Design review of a minibinder against a Microvirus nonstructural protein

Target, the Microvirus nonstructural protein: MNIKVYAIRDICTGYMTPTFEINDAVAIRNFEHAVTSVDSVLRSHASDFDLFRIGQYDSDTGRMMPVEMPILLRSGKDVLLDA

Starting binder: GEREEERERLVRIIRQVIERVRELAEIFKDNRKAFERALKREFRHFKSFIKELGVEPEEVKEVFEEELDKAGGRDDDEDAFRFLRFAIDELMAQ

Predicted starting complex, target first:
């Protein structure tokens, strides 16, 4: 089973610890919630963060399969503009 | 060889970009401003990534034009592909 792998990129420090989600829509929803949360560090600097899909994890074989280039799914700048 | 592998990698990256632009056009088919914003962010990300790979701008433009010609047989992709062609010219100017 292929599980999708995501990471938030901080313009200052690079890609943060990756997370696993069942699909892009869930990852985007969780990202948008995090950057709009009142007490989140992500909200106070939302323009510094972008959400990427970076690969897949095959739970049958234990293999990580990165994408050739991280796929930009959502920019924190756009979440603020849309809110 | 090493050069052939670099070109094949570049082709895969560019196909990924083209497919992503098609996805964005569908996602934002009723929101021109959001689509244009997403395209600008996608191309800026691509430019940054390609600069780190050290690929010559001429080769990037050549491969991108070739891949767009292969993909550009469909009229409903016109606006997105016109934007990409303009963006490629901007890449070469820098």
């Amino acid at each position: 089973m292929n599980i999708k792998v995501y990471a938030i990129r901080d313009i200052c420090t690079g890609y943060m610890t990756p997370t696993f989600e069942i699909n892009d829509a869930v990852a985007i929803r969780n990202f948008e919630h995090a950057v709009t949360s009142v007490d989140s560090v992500l909200r106070s600097h939302a323009s510094d963060f972008d959400l990427f899909r970076i690969g897949q994890y095959d739970s049958d074989t234990g293999r990580m399969m990165p994408v050739e280039m991280p796929i930009l799914l959502r920019s924190g700048k756009d979440v603020l503009l849309d809110a | 060889g090493e050069r052939e592998e670099e070109r094949e990698r570049l082709v895969r990256i560019i196909r990924q970009v083209i497919e992503r632009v098609r996805e964005l056009a569908e996602i934002f088919k009723d929101n021109r401003k959001a689509f244009e914003r997403a395209l600008k962010r996608e191309f800026r990300h691509f430019k940054s990534f390609i600069k780190e790979l050290g690929v010559e701008p001429e080769e990037v433009k050549e491969v991108f034009e070739e891949e767009l010609d292969k993909a550009g047989g469909r009229d409903d992709d016109e606006d997105a592909f016109r934007f990409l062609r303009f963006a490629i010219d901007e890449l070469m100017a820098q």

All structures and binding changes described here are a model's predictions, not experimental observations.

The first variant, E42→R in the binder's second helix, came out behind in the prediction. E42 had only grazed the target's M69 and L72, whereas arginine packed against L72 and hydrogen-bonded to the backbone of L72 and L73. These added contacts did not explain the loss. The starting design remained the template, the best design so far and the basis for the next edit.

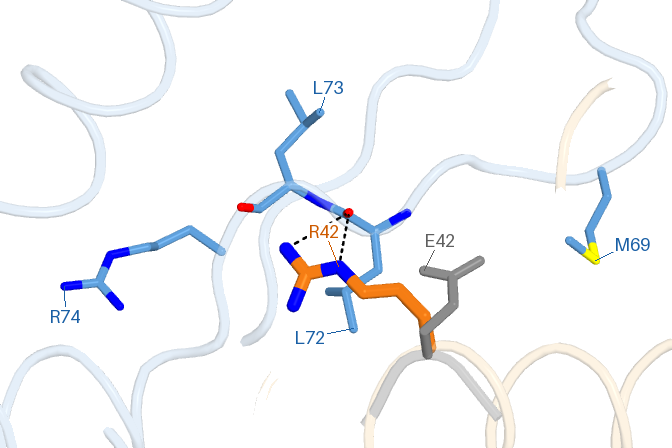
E42→R beside target M69, L72, L73 and R74, with the old side chain gray, the new one orange and target residues blue. Throughout, dashed lines are the polar contacts of just the one model drawn; the description keeps to bonds found in a majority of the models.

I13→K, in the binder's first helix, was predicted to be severely damaging. Isoleucine had rested against E68 and M69 in a target loop, and with lysine the model found no reliable binding arrangement. A charged group was probably a poor substitute for a compact hydrophobic side chain next to the methionine.

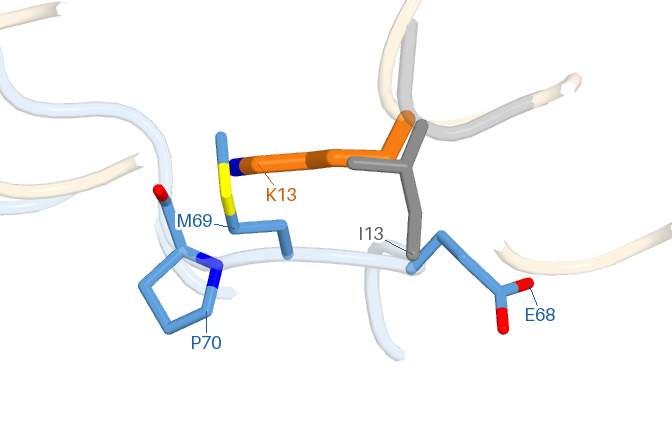
I13→K, overlaid on the earlier design's pose, with target E68, M69 and P70.

R9→K was tolerated in the prediction, leaving the template as it was. Arginine had both packed against the target's E68 and formed a salt bridge with it, while lysine kept only the packing. That bridge appeared dispensable, perhaps because the binder's R12 also paired with E68.

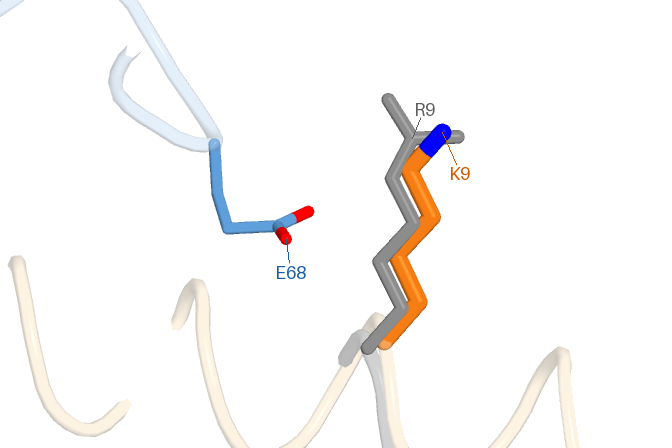
R9→K next to target E68.

E42→N came out ahead in the prediction and became the template. Where glutamate had brushed the target's M69 and L72, asparagine settled against L72, and the binder's R20 gained contact with target L73. Taken with the arginine result, this suggested that a short, neutral side chain suited this partly hydrophobic spot better than a long one of either charge.

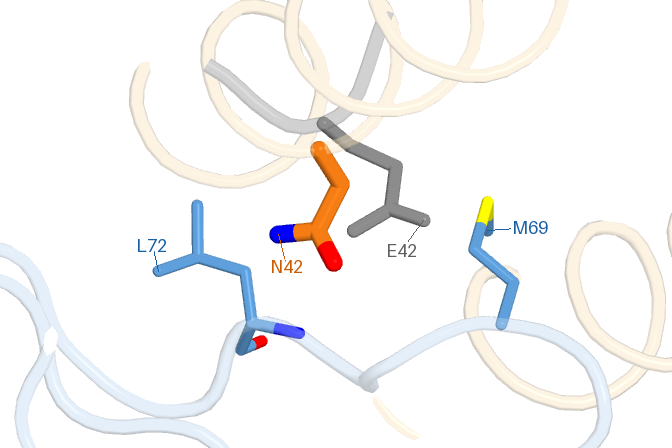
E42→N with target M69 and L72.

The prediction put H45→I, in the second helix, behind the template. Histidine had lain against the target's F52 and M69 and hydrogen-bonded to the backbone of P70. Isoleucine kept F52 and reached L72, but gave up M69 and the hydrogen bond, and the binder's N42 lost its contact with L72. The site seemed to need a polar group as well as a packing surface.

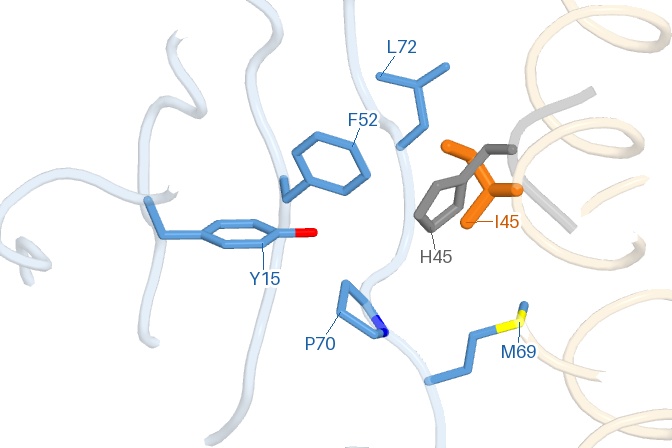
H45→I among target Y15, F52, M69, P70 and L72.

A34→H, also in the second helix, was predicted to be advantageous and was carried forward with N42. Alanine had made no lasting target contact, and histidine only just reached the target's D82. The binder's R37 moved near the like-charged target R74, and binder R41 stopped packing against target D78. None of this clearly accounted for the gain.

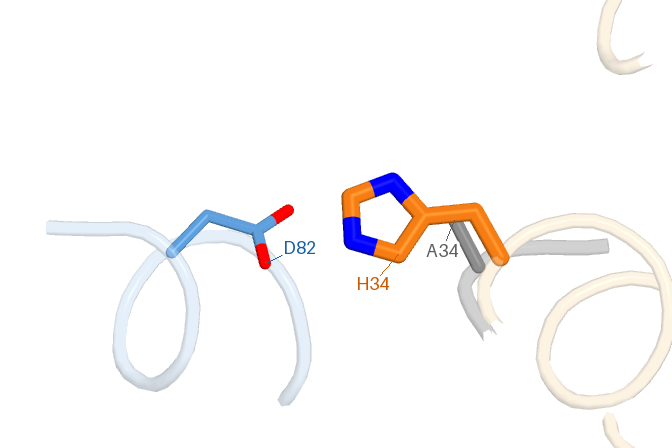
A34→H near target D82.

With Q16→F, the binder fell far behind in the prediction. From the first helix, glutamine had hydrogen-bonded to the backbone of the target's E68 and M69 while touching M69 and I71. Phenylalanine spread over target V67, E68, M69 and I71 but could make no such bonds. The binder's R9 and I13 also lost hold of E68, and its R20 approached the like-charged target R53. More hydrophobic surface apparently could not replace bonds to the loop's backbone.

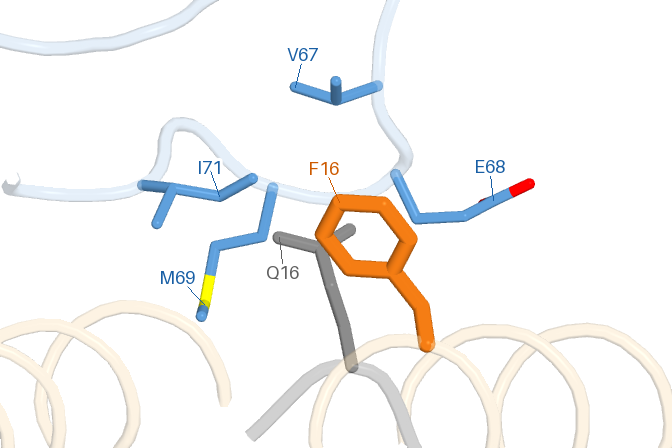
Q16→F against target V67, E68, M69 and I71.

A38→I was predicted to do heavy damage. Alanine, in the second helix, had no stable contact with the target, while isoleucine pressed against the strand at L72, L73 and R74. Meanwhile the binder's R9 stopped packing against target E68, and its Q16 against M69. The branched side chain may have acted as a wedge where alanine had left room.

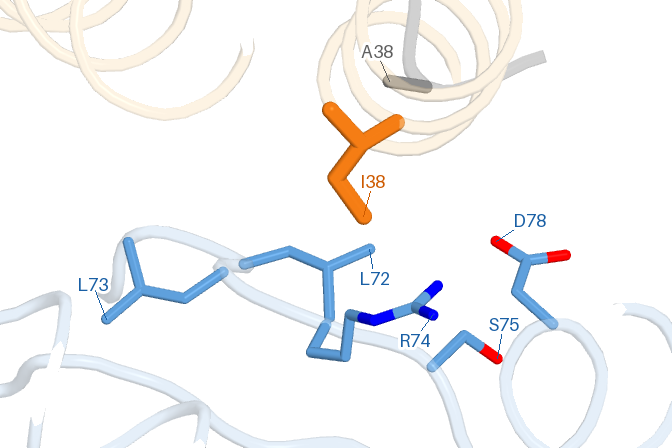
A38→I facing target L72, L73, R74, S75 and D78.

K33→Q made little difference to the prediction and was not kept. Neither side chain engaged the target from this second-helix position, which fitted with the charge being expendable.

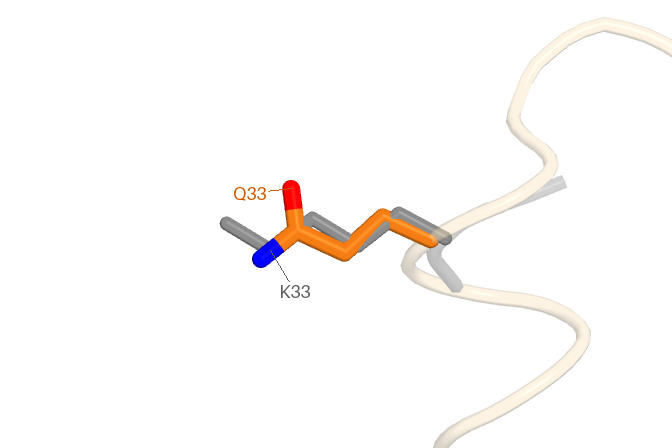
K33→Q, with no target residue near enough to show.

The second-helix pair R41→Y + F49→I came out far behind in the prediction. R41 had formed a salt bridge with the target's D78 and leaned on K77 despite their like charges, and F49 had covered target M69 and P70. The variant had no dependable modelled pose. Losing either the charge pair or the aromatic packing could have hurt, and the effects could not be separated.

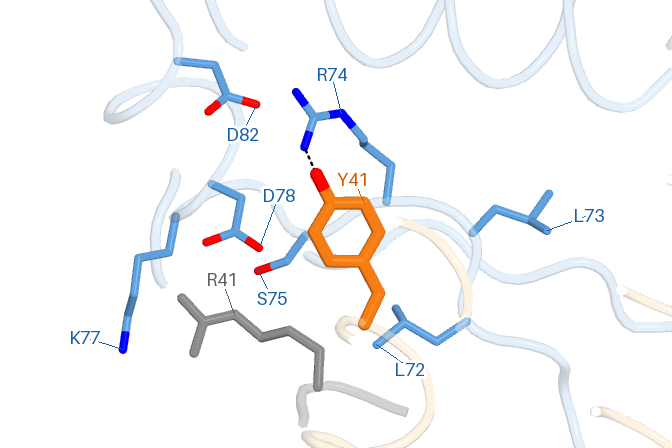
R41→Y with target L72, L73, R74, S75, K77, D78 and D82.

A large predicted loss followed R20→S in the first helix. Arginine had packed against the target's I71 and hydrogen-bonded to the backbone of L72. Serine still touched I71 but lost the bond, presumably being too short, and the binder's R9 and I13 no longer packed against target E68. New contacts elsewhere, including a salt bridge from binder E23 to target R53, did not compensate.

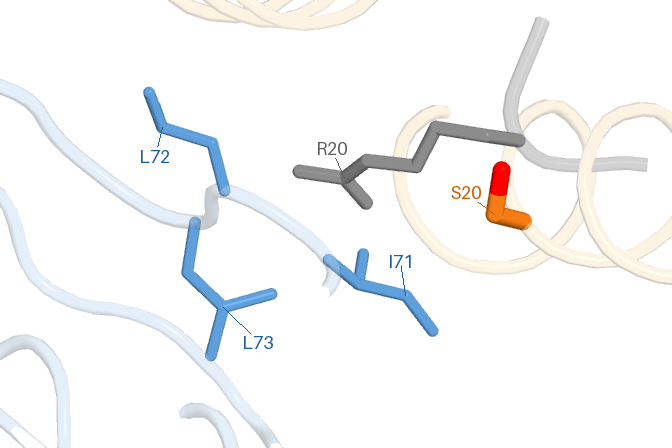
R20→S beside target I71, L72 and L73.

F46→L, in the second helix, was predicted to be damaging. Both side chains packed against the target's M69, but in the variant the binder's Q16 lost its packing on that residue, and binder E23 neared the like-charged target D24. The broader aromatic ring may have enclosed the methionine better.

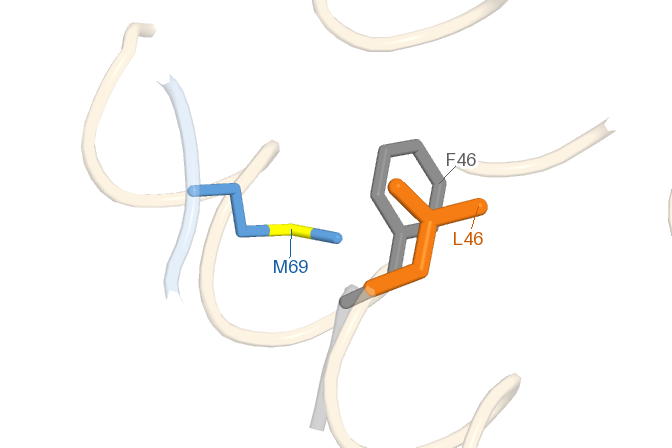
F46→L against target M69.

The model treated R44→Y as tolerated, and the template stayed the same. Although this position lay in the second helix among interface residues, neither arginine nor tyrosine made a persistent target contact.

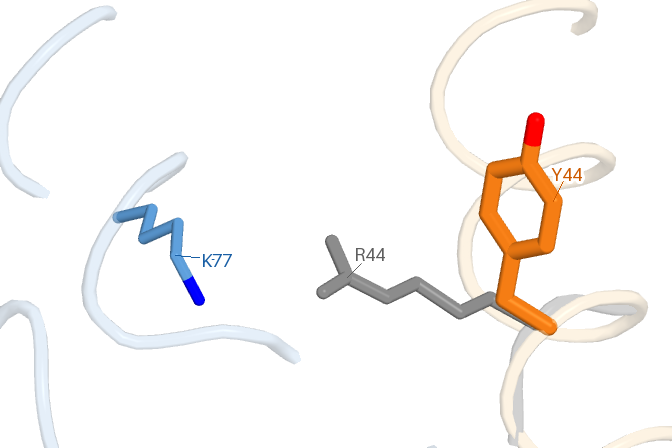
R44→Y near target K77.

G1→S left the prediction essentially level and was not adopted. The binder's N-terminal residue had no steady contact with the target in either form. Binder E23 again sat close to target D24, at no evident cost.

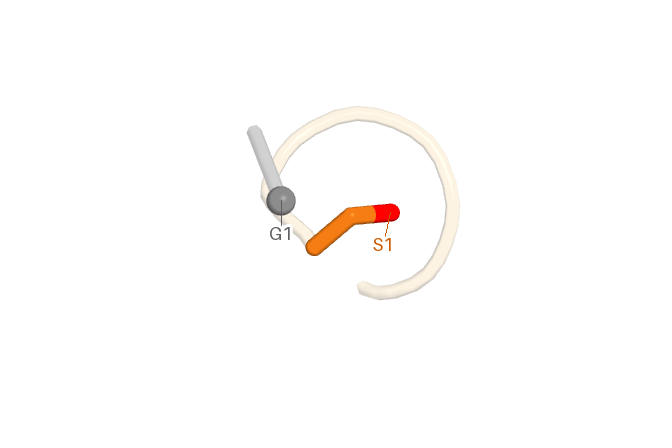
G1→S, with no target residue within drawing range.

R12→H + I13→F was predicted to be strongly damaging. R12 had packed against the target's E68 and formed a salt bridge with it, and I13 had touched E68 and M69. Histidine scarcely reached E68, phenylalanine made no lasting contact, and the binder shifted. Its R9 lost E68, its Q16 traded the bond to that residue's backbone for one to the side chain, and its R20 bonded to the backbone of target M69 and P70. Neither edit could be blamed alone, though the result agreed with I13→K in suggesting a close fit at position 13.

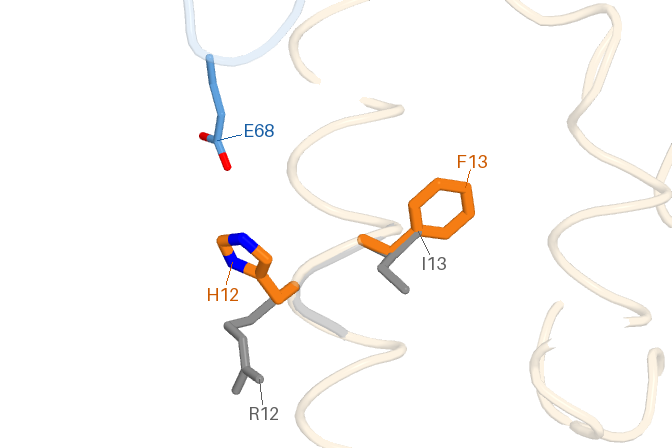
R12→H + I13→F at target E68, with the old binder overlaid on the new pose.

R41→V came out behind in the prediction. Valine touched the target's L72, as the binder's H45 now did too, but arginine's contact with target K77 and salt bridge to D78 were gone. Since both variants that replaced R41 lost ground, its pairing with D78 probably outweighed any repulsion from K77.

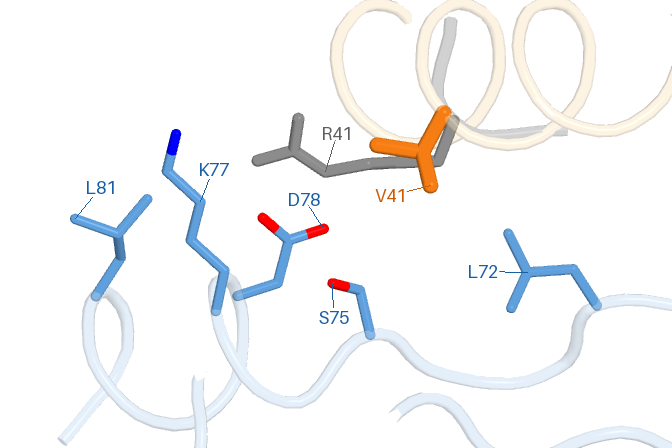
R41→V with target L72, S75, K77, D78 and L81.

E19→A + F43→L was predicted to be advantageous and became the template. Neither position, in the first and second helix respectively, steadily touched the target before or after. The binder's Q16 moved its packing from target M69 and I71 to E68, and binder E23 came near target D24. The contacts did not explain the gain. Helix stability or packing within the binder may have contributed, but neither edit was tested alone.

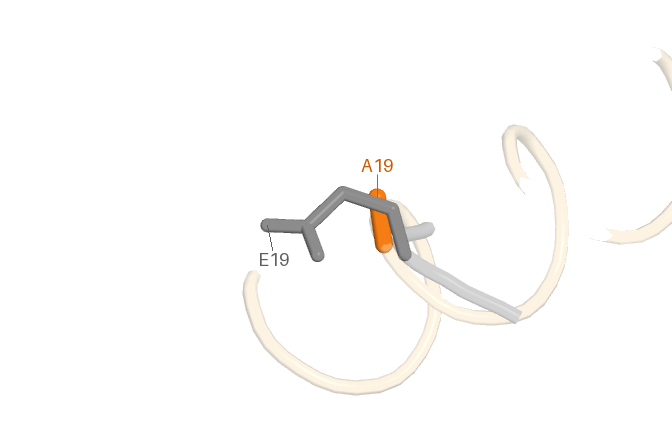
E19→A, with no target residue close enough to appear.

The best design overall combined E19→A + A34→H + E42→N + F43→L. It came out far ahead of the start in the prediction, with a confidently modelled interface.

Final binder: GEREEERERLVRIIRQVIARVRELAEIFKDNRKHFERALKRNLRHFKSFIKELGVEPEEVKEVFEEELDKAGGRDDDEDAFRFLRFAIDELMAQ

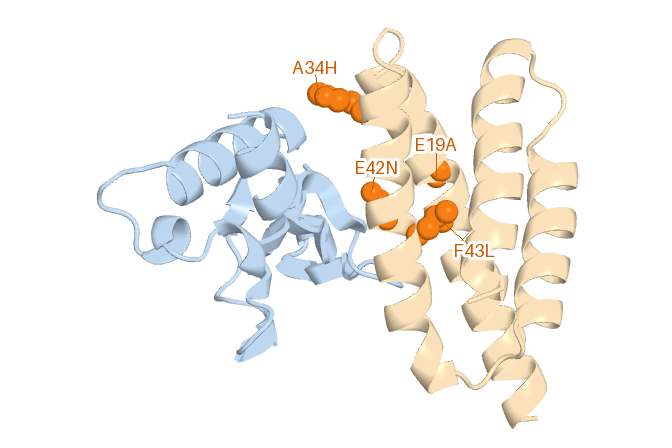
The final complex, with the target pale blue, the binder pale orange and the side chains that differ from the start as orange spheres.

The predictions favored a binder that surrounded the target's M69 with hydrophobic side chains and hydrogen-bonded to the nearby backbone. On the binder, that meant a compact isoleucine at 13, phenylalanine at 46 and probably at 49, although the latter was never changed alone. The backbone bonds came from Q16 to target E68 and M69, from H45 to P70, and from R20 to L72. Each replacement tried at these polar positions was predicted to weaken binding.

Positive side chains flanked this center in the models. Binder R9 and R12 paired with target E68, with lysine acceptable at 9. Binder R41 paired with target D78, and the untested R37 with D78 and D82. Along the target's L72–R74 strand, the predictions preferred small side chains: alanine at binder position 38 and neutral asparagine at 42. They also favored H34 and the A19 and L43 pair, for unclear reasons, and were indifferent to the edits at 1, 33 and 44.

The predictions argued against lysine at binder position 13, bulk at 38, a long charged side chain at 42, and any trade of a backbone hydrogen bond for hydrophobic packing. Several variants that added contacts came out behind, so a fuller-looking interface was a poor guide to predicted binding.